# A nanobody against a Chloroflexota cupin

The surface this nanobody covers is mostly loops, offering exposed backbone and a few charged side chains. It belongs to a cupin domain-containing protein from Chloroflexota. All structures and effects on binding here are a prediction model's estimates, not measurements.

Target: MQAFGDYTVVSHHEFPECSLRVLRLEPGQEVAPHYHAHCAQSYLALDGSVEVRVGEVRTVLAPGQAQRVPTGQVHGIRPVGGPATVLSVSVPPLRADDHFPIGAATGEVVSRE

Starting nanobody: EVQLVESGGGLVQAGESLRLSCAASGSVISINNSGWYRQPPGKQREGVAAIYSDGVTNYAESVKGRFAISKANAKNTVYLQMNSLRPEDTAVYYCKVRVGIISYWGQGTQVTVSS

Co-folded model of the target and the binder:
Amino acid sequence: MQAFGDYTVVSHHEFPECSLRVLRLEPGQEVAPHYHAHCAQSYLALDGSVEVRVGEVRTVLAPGQAQRVPTGQVHGIRPVGGPATVLSVSVPPLRADDHFPIGAATGEVVSRE
Amino acid sequence: EVQLVESGGGLVQAGESLRLSCAASGSVISINNSGWYRQPPGKQREGVAAIYSDGVTNYAESVKGRFAISKANAKNTVYLQMNSLRPEDTAVYYCKVRVGIISYWGQGTQVTVSS
Repeated sequence: MQAFGDYTVVSHHEFPECSLRVLRLEPGQEVAPHYHAHCAQSYLALDGSVEVRVGEVRTVLAPGQAQRVPTGQVHGIRPVGGPATVLSVSVPPLRADDHFPIGAATGEVVSRE
Repeated sequence: EVQLVESGGGLVQAGESLRLSCAASGSVISINNSGWYRQPPGKQREGVAAIYSDGVTNYAESVKGRFAISKANAKNTVYLQMNSLRPEDTAVYYCKVRVGIISYWGQGTQVTVSS
């Protein structure tokens, strides 16, 4: 059960400096609104288009475009106009305990990945 | 517990239309992030159409412009209007609804499009 929405983690790479994730999102899937207390993230569309929400601002990324998410900012991602593939970069590396869901999308306080 | 009942499937000729319905019952306060998936013969299930909690829709490229998803919140029902059907639309169609963090699936309804 995915506490933070549903999507496919195509790959995950952990380095001393950052974490990289490639995510696949089908119509109806999303990365539900959440925030990180310790890392900043950047999202880059690889295939298809994605809408990245940062706070109340929504930006649609075409392939090759990127959006930064500052530490502490609520954000979410969903595909637009079909399925999409996105790269997520977390700096410093995403900690297992640094993912905080918000709103009606969560019934659980703590999730470990 | 939430249960989903799909209806509206059947056998039609290419070019015709069908409307699928998915009624949610049980402990349902509201439907959030609803969609339709399909499993063609011998293939994996694929996403077809979705409607998010804010009303924004998303469609697979193969159905864009022909299919329309909608919902009736007062009835806890999600619809898929399928126009200009093609033989390649033949599949078992499943509705999926998300309530909180739990996803619920219907048992599926067969759509067969003959040429």

Numbering runs sequentially along each chain, without an antibody scheme. Every change is in the binder, and each variant is built on and compared with the best design so far.

## Y52->G

Y52 in CDR2 lies against target G28 and R78 and hydrogen bonds to the backbone of target G28 and Q29. What happens with glycine here?

The modelled interface deteriorates sharply, with no reliable placement of the binder. Losing the ring and its hydroxyl probably removes an anchor.

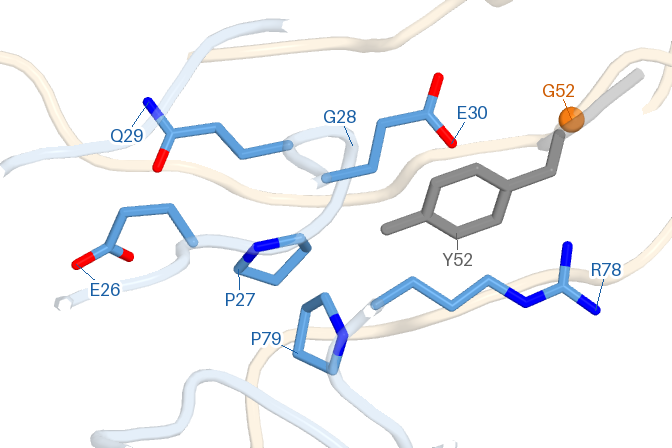
Y52->G laid onto the earlier pose near target G28, Q29 and R78, with the old side chain gray, the new residue orange and the target blue. The close-ups each come from a single predicted structure, whose polar contacts are dashed; the description keeps to bonds found in a majority of the models.

## G100->W

G100 in CDR3 has no consistent contact with the target. How does tryptophan fare?

The prediction is about level, so glycine stays. The ring rests against target G103, A104 and V110, but added contact alone evidently need not help.

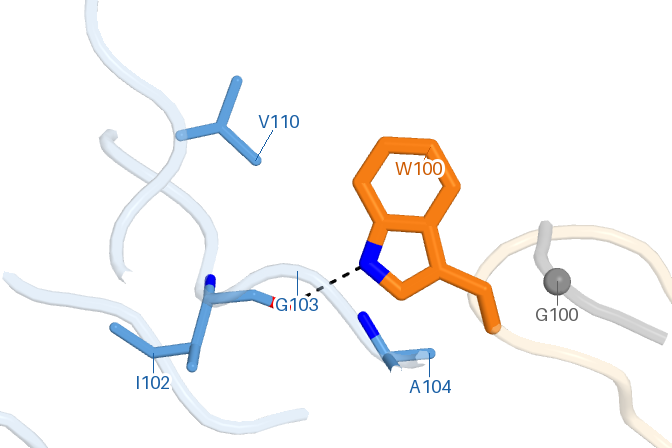
G100->W near target G103, A104 and V110.

## D54->E and R98->N

D54 in CDR2 forms a salt bridge with target R78, and R98 in CDR3 forms one with target D6. What if the acid is lengthened and the arginine becomes asparagine?

The pair is predicted to impair binding severely, and no dependable pose emerges. Altered reach at 54 or lost charge at 98 could be responsible.

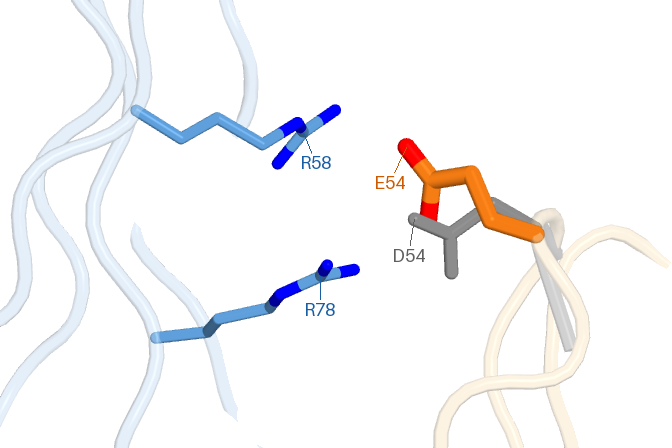
D54->E laid onto the earlier pose near target R58 and R78.

## N58->D and R98->G

N58 in CDR2 nestles against target P27, V80 and G82, hydrogen bonding to the backbone of target P79, G81 and G82. R98 pairs with target D6. What do aspartate and glycine do?

This variant comes out far behind in the prediction, its position uncertain. Aspartate cannot donate hydrogen bonds as asparagine does, and glycine cannot form a salt bridge. Either could matter.

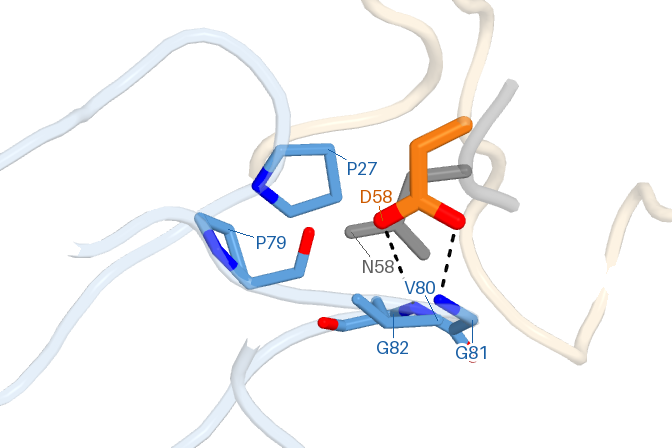
N58->D near target P27 and P79 to G82.

## N58->M

Now only N58 changes. How does methionine compare with its bonds to the target's P79 to G82 backbone?

A much weaker binder is expected, with no convincing pose. A hydrophobic side chain presumably leaves that polar backbone without its partner.

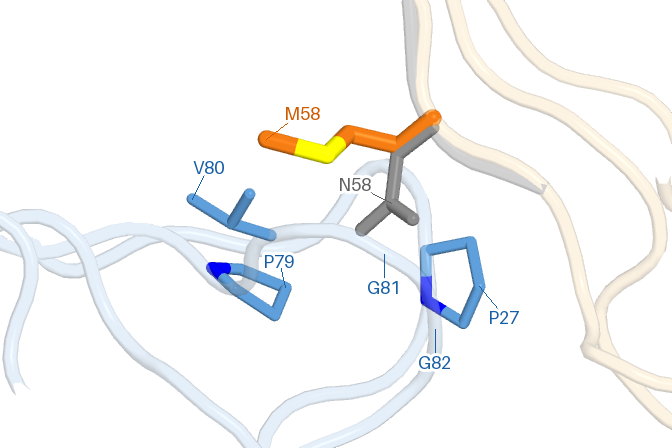
N58->M laid onto the earlier pose near target P27 and P79 to G82.

## N58->Q

Glutamine keeps the amide with which N58 meets that backbone, but adds a carbon. What follows?

The modelled interface deteriorates badly, and the pose is again unresolved. Reach seems to matter as well as chemistry.

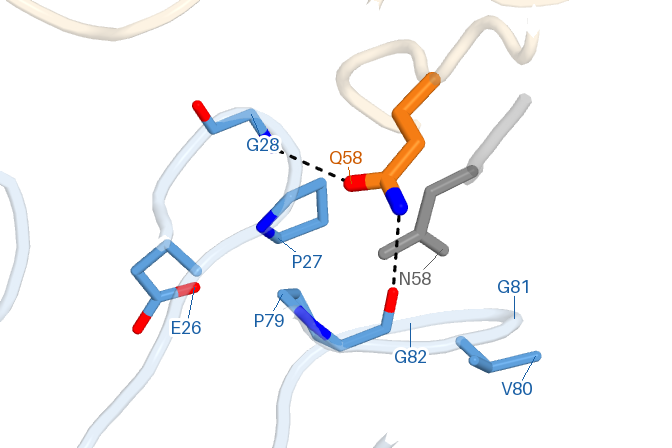
N58->Q near target P27, G28 and P79 to G82.

## S34->V

S34 in CDR1 makes no lasting target contact. What does valine do?

It is predicted to improve binding, and this becomes the best design so far. V34 also stays off the target, but binder R98 now leans on target E30, and binder V99 on target V110. This position usually faces a nanobody's core, so valine may support the loops from within.

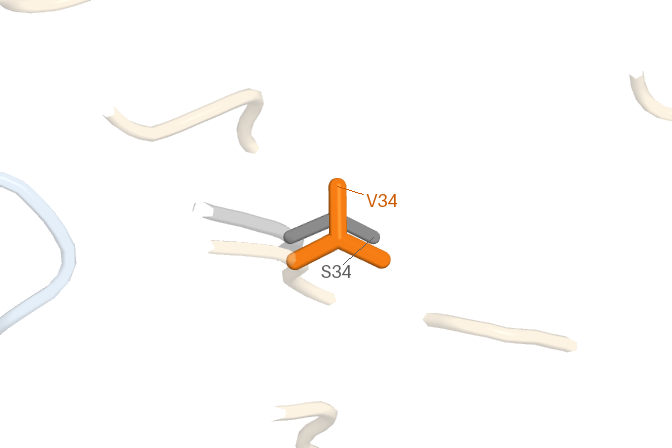
S34->V, with no target residue close enough to draw.

## R98->K and I102->M

R98 now lies against target E30 and forms a salt bridge with it, while I102, also in CDR3, has no regular contact. How do lysine and methionine compare?

Expected affinity is essentially unchanged, and neither is kept. The pose shifts, M102 stays clear of the target, and binder V99 leaves target V110. K98 retains the salt bridge, suggesting that either positive side chain can serve.

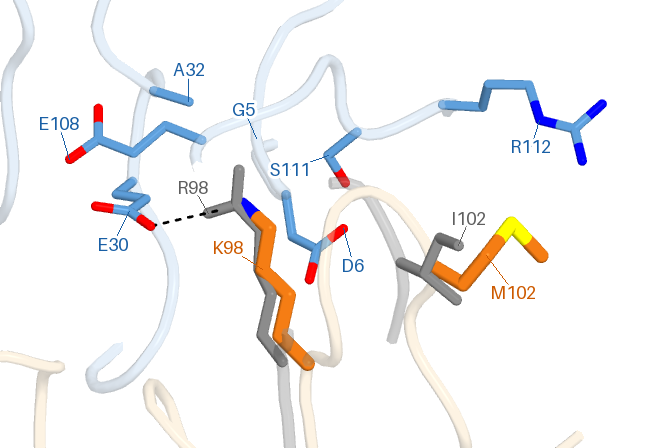
R98->K and I102->M, with target residues including D6 and E30.

## N33->L and R98->I

N33 in CDR1 now hydrogen bonds to the backbone of target G28, and R98 pairs with target E30. What if both become hydrophobic?

This is expected to reduce affinity greatly, and the model finds no trustworthy pose. Neither side chain can make those polar interactions, though their separate costs are unknown.

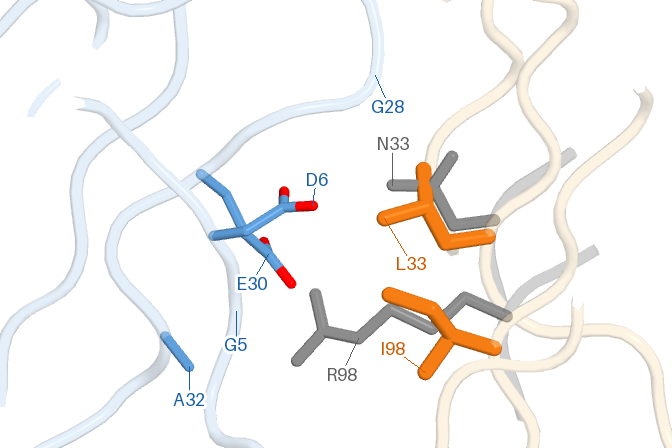
N33->L and R98->I near target D6, G28 and E30.

## D54->Y

What happens when tyrosine replaces D54, the salt-bridge partner of target R78?

The variant falls far behind in the prediction, without a settled pose. Tyrosine is neutral and bulky. Together with the earlier glutamate variant, this suggests a preference for a short acid, although glutamate was never tried alone.

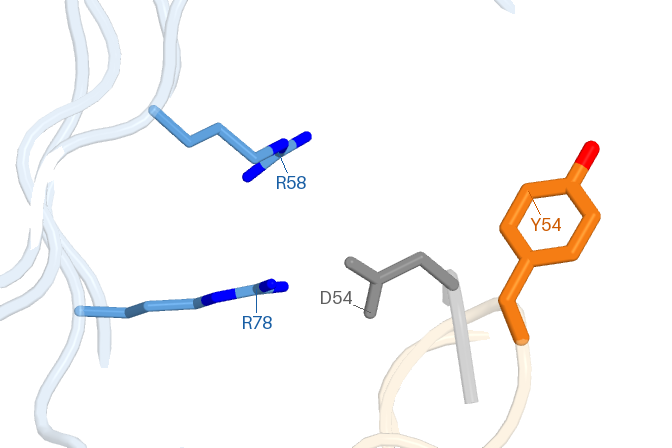
D54->Y laid onto the earlier pose near target R58 and R78.

## K96->Y and V99->A

In CDR3, K96 forms a salt bridge with target D6, and V99 rests on target E108 and V110. What do tyrosine and alanine bring?

The modelled interface deteriorates, so both are dropped. In a shifted pose, Y96 only grazes target G28 and A99 loses contact. Binder Y37 and W105 reach target F4, but Y37 loses its hydrogen bond to the target's P27 backbone, and binder R98 trades packing on target E30 for G5. Bulk at 96 or lost packing at 99 may be the cause.

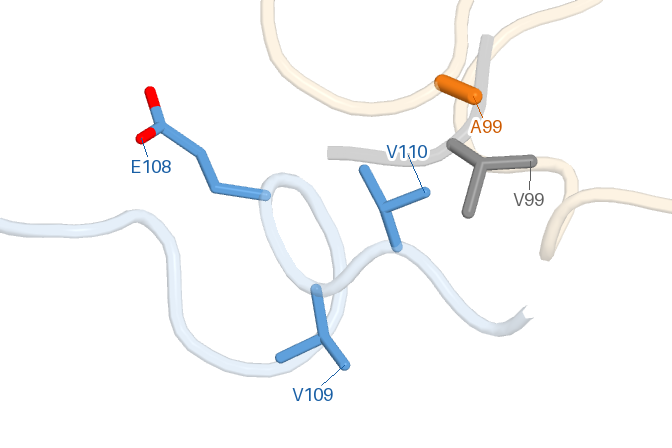
V99->A near target E108, V109 and V110.

## S30->N

S30 in CDR1 has no steady partner on the target. Does asparagine alter anything?

Predicted binding stays about the same, and serine remains. N30 finds no partner either. Binder V99 leaves target V110, a contact that appears dispensable.

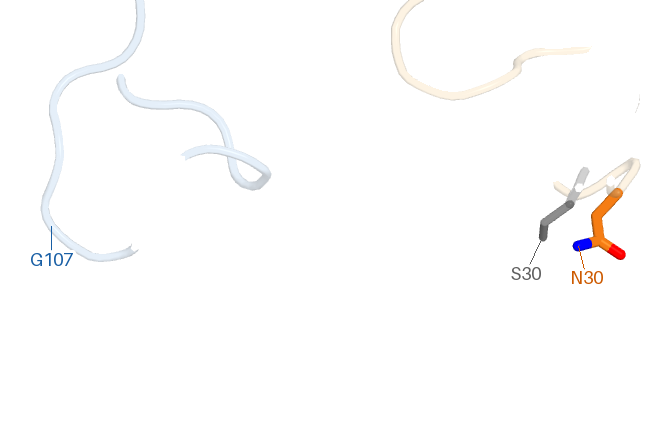
S30->N near target G107.

## N58->K

N58 still fits against target P27 and bonds to the backbone between target P79 and G82. How does lysine fare?

It is predicted to impair binding heavily, leaving the placement unreliable. Lysine donates hydrogen bonds, but is probably too long for a site that seems to need a compact amide.

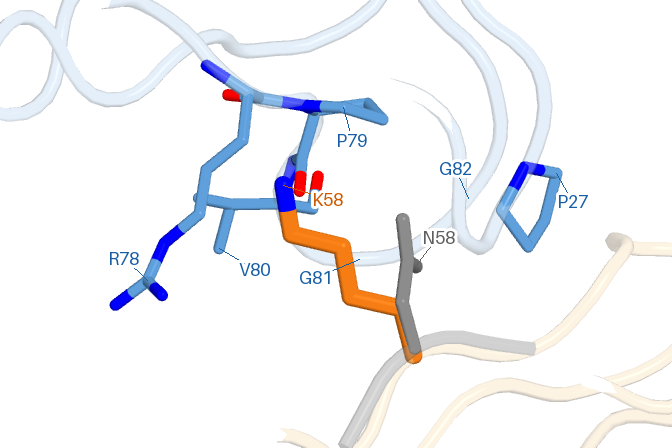
N58->K laid onto the earlier pose near target P27 and R78 to G82.

## V28->I and I31->S

Neither V28 nor I31 in CDR1 consistently touches the target. What comes of enlarging the first and making the second small and polar?

A much stronger binder is expected, and both changes carry forward. Neither new residue contacts the target. The pose shifts, with binder R98 leaving target E30 and binder V99 leaving target V110. The contacts do not explain the gain. CDR1 may be reshaped, but neither change can be credited alone.

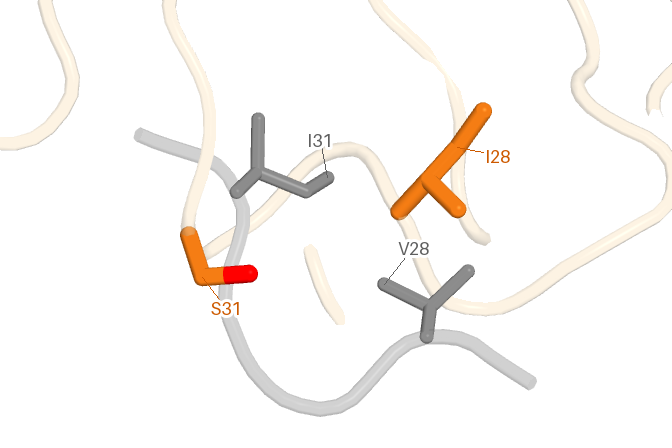
V28->I and I31->S, with no target residue close enough to draw.

## K96->G

K96 still forms its salt bridge with target D6. What does removing the side chain do?

This is expected to enhance affinity, giving a new best design so far. G96 only brushes target F4, but binder Y37 now packs against F4 and hydrogen bonds to target Q29, which binder Y52 also meets. Binder N58 loses its contact with target V80 and its bond to G81, and binder R98 stops packing on target D6. Glycine may make room for a closer fit, which tyrosine would not have offered.

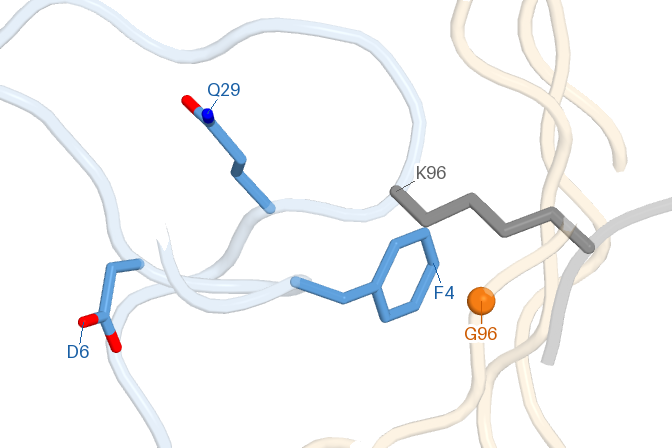
K96->G near target F4, D6 and Q29.

## I101->Y

I101 in CDR3 makes only glancing contact with target T106. What does tyrosine do?

The variant comes out roughly even in the prediction and is not kept. Y101 rests on target P101, apparently too peripheral a contact to matter.

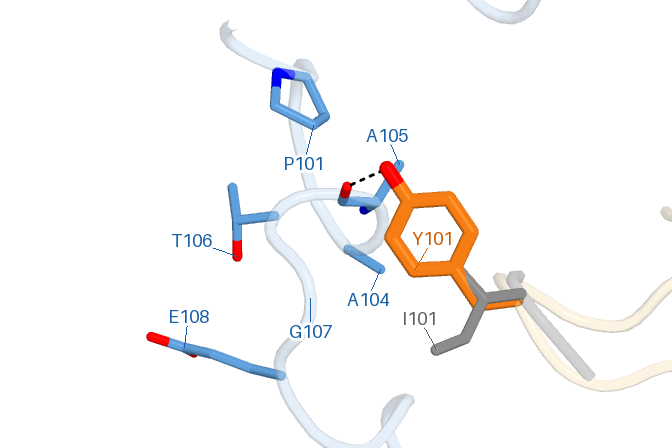
I101->Y near target P101 and T106.

## What this target wants

The best design overall carries V28->I, I31->S, S34->V and K96->G. It comes out far ahead of the start in the prediction, with a confidently modelled interface.

Final nanobody: EVQLVESGGGLVQAGESLRLSCAASGSIISSNNVGWYRQPPGKQREGVAAIYSDGVTNYAESVKGRFAISKANAKNTVYLQMNSLRPEDTAVYYCGVRVGIISYWGQGTQVTVSS

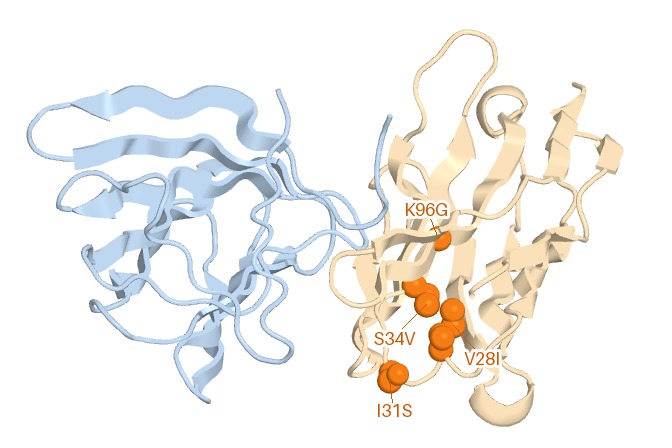
The final complex, with the target pale blue, the binder pale orange and the changed side chains as orange spheres.

The predictions favor preserving the binder's CDR2: an aromatic hydrogen bonder, Y52, against target G28, Q29 and R78; a short acid, D54, for target R78; and a compact amide, N58, for the backbone of target P79 and G82.

Around that core, binder N33 hydrogen bonds to target E30, while binder Y37, R98, S103 and W105 gather around target F4. R98 also pairs with target D6, and a positive charge there seems preferable, although it was only removed alongside other changes.

The predictions also favor glycine at binder position 96, valine at 34, and I28 with S31, all with little or no target contact. They argue against stripping Y52, placing tyrosine at 54 or lengthening the side chain at 58, and show no clear benefit from aromatic rings at 100 or 101.